# Nanobody variants against a bacterial DUF2171 domain-containing protein

Target sequence: MFDPSHVEIGDQTYLEEGGDPFGAVRGVRGEALVVWIQNAGDFEVPFGAVRSAHDHKVVLDPDRIDDALRDAIAHAEDALLSPREEIE

Starting nanobody, numbered sequentially like the target: QVQLQQSGGGLVQAGGSLRLSCAASGRGSIIFQTGWFRQAPGKEREFVGGIDLFLDTITYADSVRGRFTISRDDAKATVYLQMNSLKPEDTAVYYCATSRKWSGDLGDPKYPIWGQGTQVTVSS

The two are predicted to dock like this:
Amino acid sequence: MFDPSHVEIGDQTYLEEGGDPFGAVRGVRGEALVVWIQNAGDFEVPFGAVRSAHDHKVVLDPDRIDDALRDAIAHAEDALLSPREEIE
Amino acid sequence: QVQLQQSGGGLVQAGGSLRLSCAASGRGSIIFQTGWFRQAPGKEREFVGGIDLFLDTITYADSVRGRFTISRDDAKATVYLQMNSLKPEDTAVYYCATSRKWSGDLGDPKYPIWGQGTQVTVSS
């Protein structure tokens, strides 16, 4: 079972160990983490969607997150890449 | 890797205004905070102001409070420094800097990523 006491504000969130971060933990609300996602704002992430949390990193299970969160994660870098997002 | 491109700057008379821009680009990174710093000849680099994109807060150095305003355009990944009521002592090379890690200390000059700098010269 995930233990939220191991998570601190500012810990970065990932979809895989060693990958790129997409957001950061703002806190805990009930049985969920509140995660800030770049360009999308705050999302609640159920504790059951956390694969691991250590070394100031929180890795989520991509199969246990809802579609709204998945979409926000997919577009977290859009402003950094905007001129090249769509090319015909 | 994130890169910062600065623009703006130049020569202006005292009492005038300038707007500096700091545009970020790159892949695989979160931008948590952007700080503005300046360095005049013979002086150490000093904090001007910064924006914490994670907490959505803005902080200014006392010497510029009320005259400078920081703003952001998230669609362009750009942070601006609007400088009003400029004084000759504002003359310096201005730098923006950003961090991929949240530190909670906008004024700490140990940012890992820096813009190229732009000269601001305020004549009497």

All structures and binding changes here are computed, and none has been checked by experiment.

## G28H and I31Q

Q: In the binder's CDR1, G28 and I31 make backbone hydrogen bonds to target E77 and Q38, respectively, and I31 also rests against target L80. What do G28H and I31Q do?

A: Predicted binding is reduced, and the starting design remains the running best. The variant has no reliable pose. Added bulk at 28 or lost hydrophobic contact at 31 could be responsible.

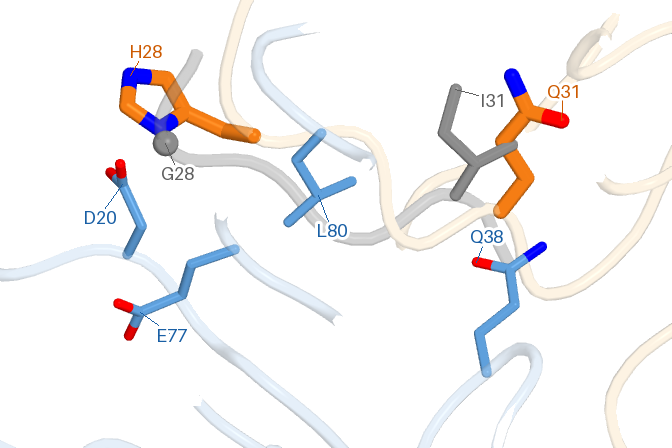
G28H and I31Q near target Q38, E77 and L80, with old side chains gray, new ones orange and target residues blue. The close-ups each come from a single predicted structure, whose polar contacts are dashed; only those that persist from model to model count as bonds in the text.

## S29A and F54H

Q: Binder S29 makes a backbone hydrogen bond to target Q38. F54, in CDR2, lies against target I9, G10, A24, V25, R26 and W36, with a backbone bond to R26. How do S29A and F54H fare?

A: They are predicted to destabilize the complex greatly, and its arrangement becomes uncertain. Polar histidine may suit this largely nonpolar patch poorly, though S29A could contribute.

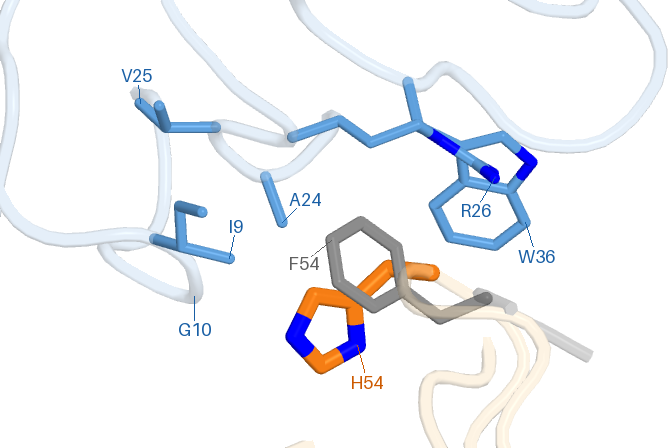
F54H beside target I9, A24, R26 and W36.

## S29A, I30F and F54D

Q: Binder I30 touches target P21, F22, W36 and Q38. What if I30F joins S29A and F54D, at the Q38 bond and the nonpolar patch?

A: Predicted binding is sharply reduced, with no dependable pose. Burying aspartate is probably costly, and phenylalanine may crowd position 30, but the effects cannot be separated.

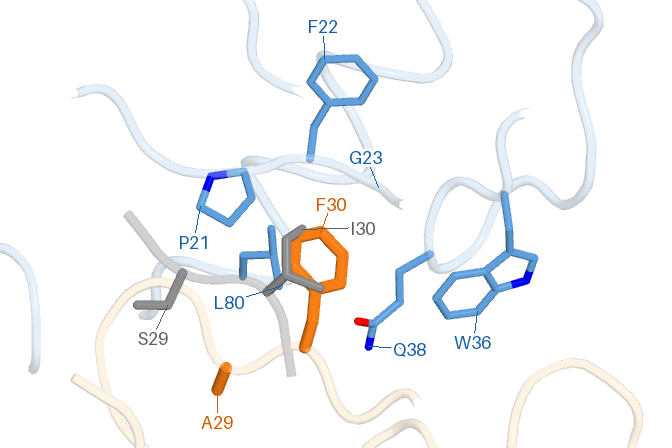
I30F and S29A near target P21, F22, W36 and Q38.

## Q33H, T57S and D108E

Q: Binder Q33 (CDR1), T57 (CDR2) and D108 (CDR3) make no lasting target contact. Do Q33H, T57S and D108E matter?

A: Predicted binding is essentially unchanged, so the running best stays. The new residues also remain off the interface. Binder I30 gains contact with target Q12 while binder G28 loses its bond to target E77, changes that may offset each other.

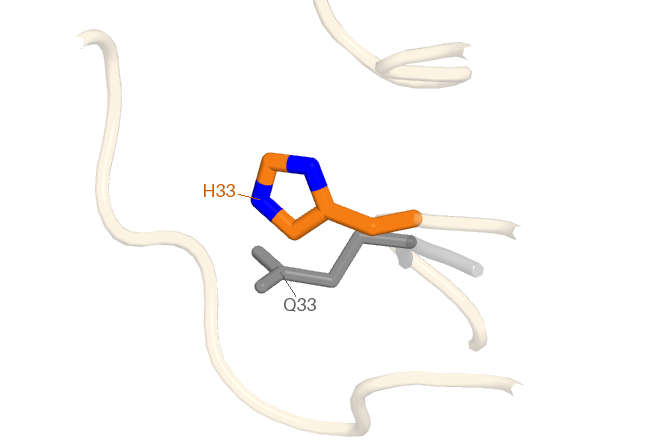
Q33H, with no target residue close enough to draw.

## F32D

Q: The ring of binder F32, in CDR1, sits against target Q12, A24 and W36. What follows from F32D?

A: This single mutation is predicted to destabilize the complex severely. No trustworthy pose emerges. Aspartate probably cannot replace the ring's broad contact, and its charge would be costly to shield from water.

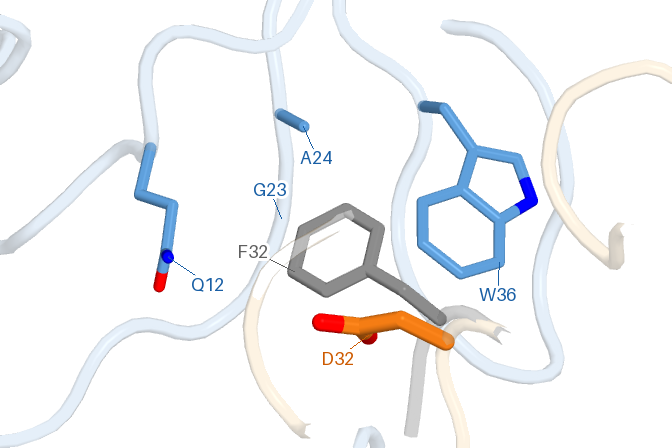
F32D overlaid on the earlier pose, near target Q12, A24 and W36.

## G28D, S29R and L55D

Q: Binder G28 and S29 bond to target E77 and Q38, while L55 in CDR2 grazes target R26. What is the effect of G28D, S29R and L55D?

A: Predicted binding is greatly reduced, and the nanobody cannot be placed with confidence. Aspartate near the acidic target E77 and bulky arginine at 29 are plausible causes, though neither is isolated.

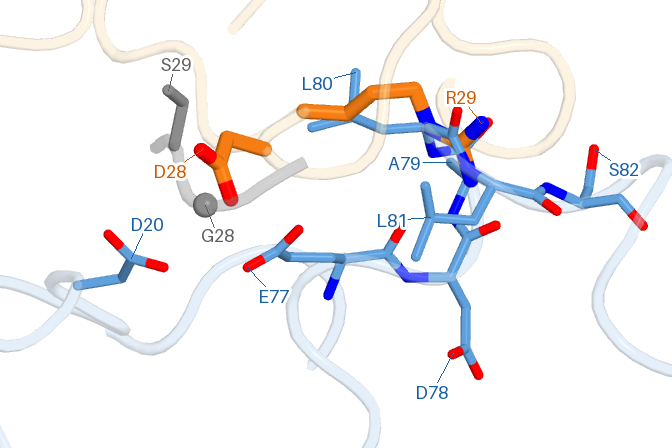
S29R and G28D overlaid on the earlier pose, near target D20, E77 and L80.

## G28E

Q: Binder G28 reaches target E77 through its backbone. What does G28E do alone?

A: It is predicted to destabilize the complex, leaving the pose in doubt. The loop may need glycine's small size or backbone freedom, and charge repulsion could add to the cost.

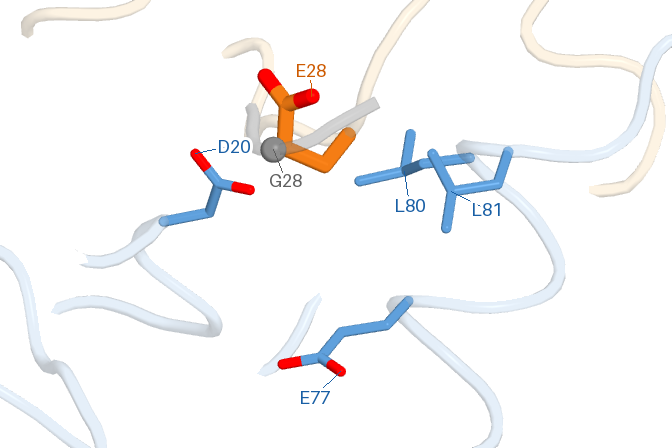
G28E near target D20, E77, L80 and L81.

## G28T and S29K

Q: How do G28T and S29K fare at the binder positions bonded to target E77 and Q38?

A: Predicted binding is reduced. Both bonds disappear: T28 makes no persistent contact, and K29 only brushes target D20 and P21. Binder framework residue A77 also leaves target A79. Threonine is uncharged, so a need for glycine explains the variants at 28 better than repulsion alone, although S29K may share the blame.

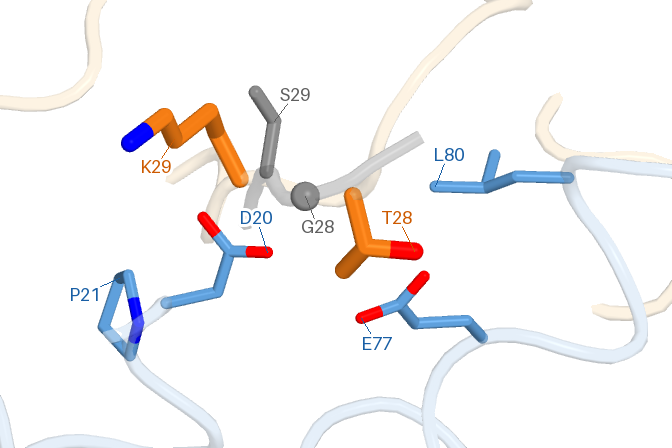
S29K and G28T near target D20, P21, E77 and L80.

## R100T and W102F

Q: In CDR3, binder R100 makes a backbone hydrogen bond to target Q12, and W102 covers target I9 and G10. What comes of R100T and W102F?

A: The pair is predicted to stabilize the complex, and this variant becomes the running best. T100 keeps the bond and F102 touches the same residues. Smaller side chains may fit more easily, but the contacts do not explain the gain or show which mutation provides it.

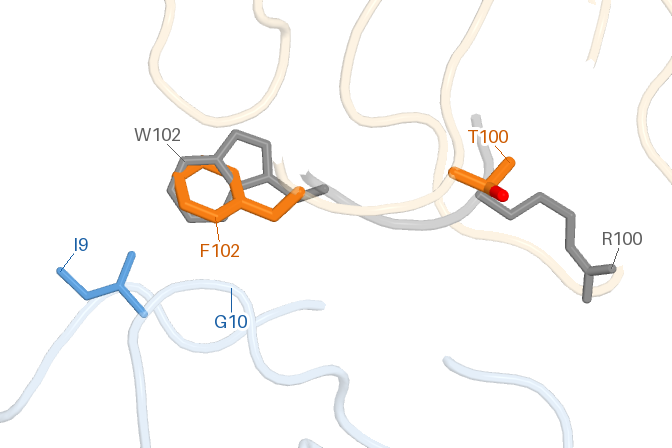
W102F and R100T, with target I9 and G10.

## F54P, F102W and P109E

Q: Binder F54 spans the patch from target I9 to W36, F102 meets target I9 and G10, and P109 in CDR3 has no stable contact. What about F54P, F102W and P109E?

A: Predicted binding is reduced, so the R100T/W102F design stays. P54 keeps the backbone bond to target R26 but lies against only A24 and W36. W102 touches only target G10, and E109 remains free.

The pose shifts: binder I30 trades target P21 and G23 for A76 and E77, binder F32 loses target Q12, and binder G28 gains a backbone-to-backbone bond with target E77. Poorer coverage of the nonpolar patch is a likely cause of the decline.

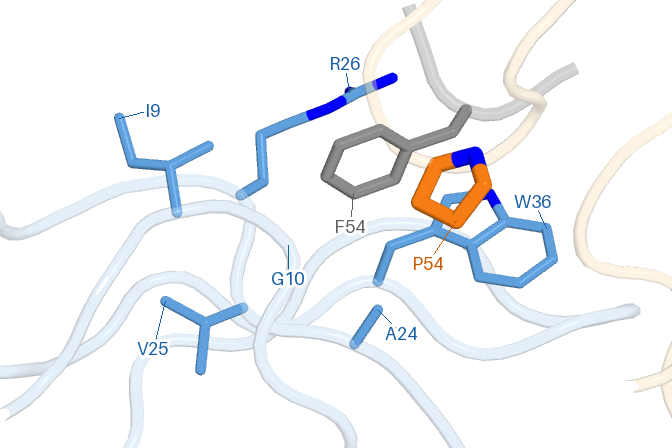
F54P beside target I9, A24, R26 and W36.

## L53F

Q: Binder L53, in CDR2, only skims target W36. How does L53F change things?

A: Predicted binding is improved, and L53F joins the running best. F53 now sits against target W36, although binder I30 loses contact with target Q38. The larger aromatic side chain probably reaches tryptophan surface that leucine leaves uncovered.

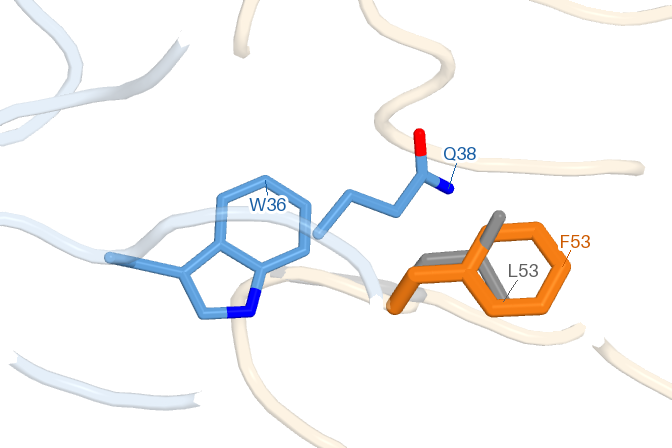
L53F near target W36 and Q38.

## I30V, K101Q and K110N

Q: Binder I30 now touches target P21, F22, G23 and W36. In CDR3, K101 grazes target Q12 and K110 has no regular contact. What do I30V, K101Q and K110N do?

A: Together they are predicted to stabilize the complex, and all enter the running best. V30 exchanges target G23 for Q38, and binder S29 gains a backbone bond to target E77. Q101 still grazes target Q12, and N110 stays clear. Valine may let CDR1 settle better, but the lysine replacements could also matter.

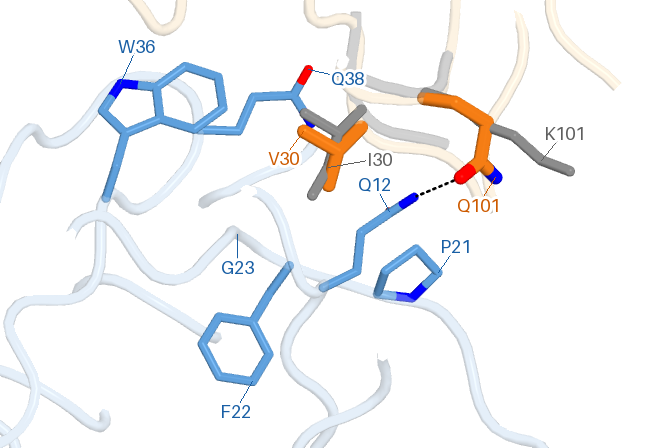
I30V and K101Q near target Q12, P21, F22, W36 and Q38.

## D52N and L106Y

Q: Neither binder D52 (CDR2) nor L106 (CDR3) consistently touches the target. What is the result of D52N and L106Y?

A: Predicted binding is reduced, and neither is kept. Both new residues stay off the interface, so contacts offer no explanation.

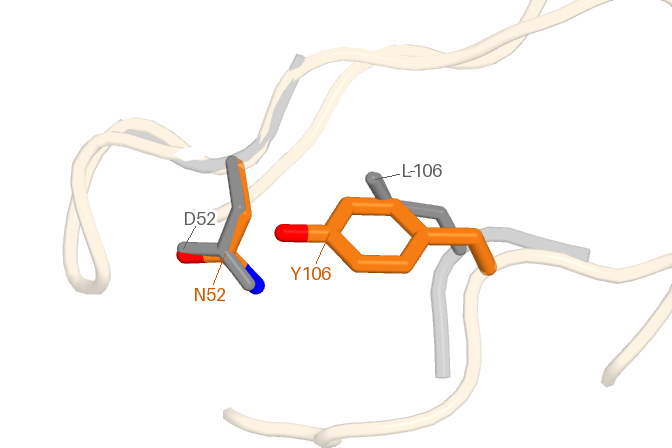
D52N and L106Y, with no target residue in drawing range.

## G26R and T100F

Q: Binder G26, in CDR1, forms a backbone-to-backbone hydrogen bond with target L80, and T100 bonds to target Q12. How do G26R and T100F fare?

A: They are predicted to destabilize the complex strongly. F100 keeps its bond, but binder R26 merely brushes target L80 and L81. Binder G28 and S29 also lose their bonds to target E77, and S29 its bond to Q38. Losses clustered in CDR1 suggest that G26R distorts the loop, though it is not tested alone.

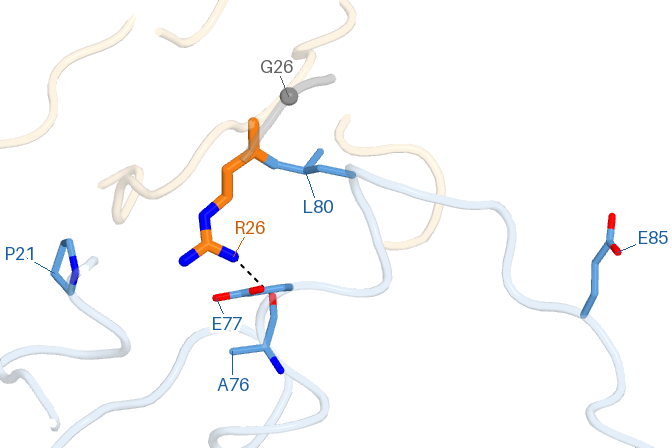
G26R near target A76, E77, L80 and E85.

## I31F and F32L

Q: Binder I31 bonds to target Q38 and touches L80, while F32 lies against target Q12, A24 and W36. What happens with I31F and F32L?

A: Predicted binding is much reduced, and no convincing pose remains. Both replacements are hydrophobic, so shape probably matters: a ring may crowd position 31, or leucine may underfill position 32.

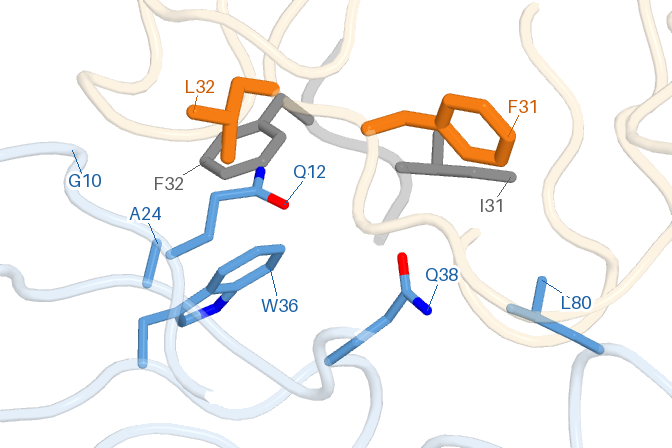
F32L and I31F near target Q12, A24, W36, Q38 and L80.

## Y111F

Q: Binder Y111, in CDR3, makes no sustained target contact. What does Y111F, which removes its hydroxyl, do?

A: It is predicted to destabilize the complex and is not kept. F111 is also away from the target, so contacts leave this unexplained. The hydroxyl might support the nanobody's own loop structure.

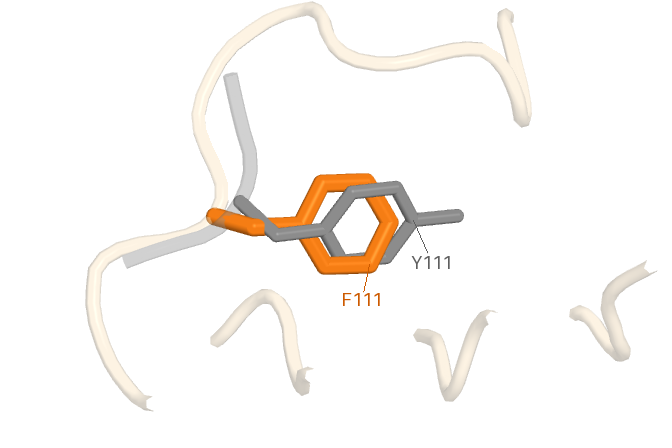
Y111F, with no target residue near enough to show.

## What this target wants

The overall best carries I30V, L53F, R100T, K101Q, W102F and K110N. Its predicted binding is greatly improved over the start, and its modelled interface is confident.

Final sequence: QVQLQQSGGGLVQAGGSLRLSCAASGRGSVIFQTGWFRQAPGKEREFVGGIDFFLDTITYADSVRGRFTISRDDAKATVYLQMNSLKPEDTAVYYCATSTQFSGDLGDPNYPIWGQGTQVTVSS

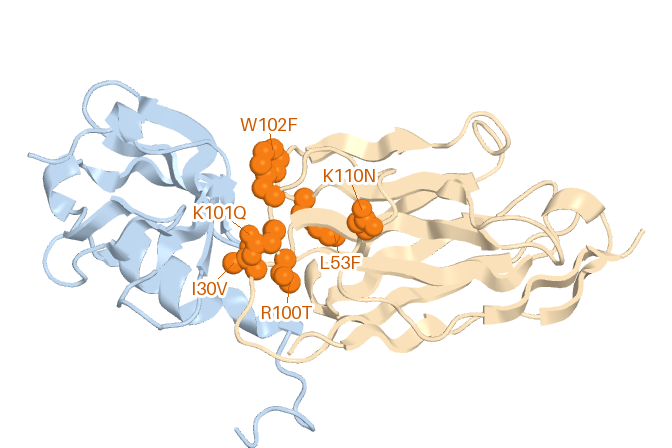
The final complex, with the target pale blue, the binder pale orange and side chains that differ from the start as orange spheres.

The predictions favor aromatic cover for the target's nonpolar surface. Binder F32, F53 and F54 gather around target W36, while F54 and F102 cover target I9 and G10. Compact hydrophobic residues suit binder positions 30 and 31, with valine against target P21 and F22 and isoleucine against L80.

They also favor preserving backbone hydrogen bonds: binder G26 to target L80, G28 to E77, S29 to E77 and Q38, I31 to Q38, F54 to R26, and T100 to Q12. Glycine appears best at 26 and 28, and a small residue at 29.

The predictions argue against charge or loss of the ring at binder 32 and 54, and against added bulk along CDR1, though much of this evidence comes from combined mutations. Even residues off the interface, such as binder Y111, can matter to predicted binding.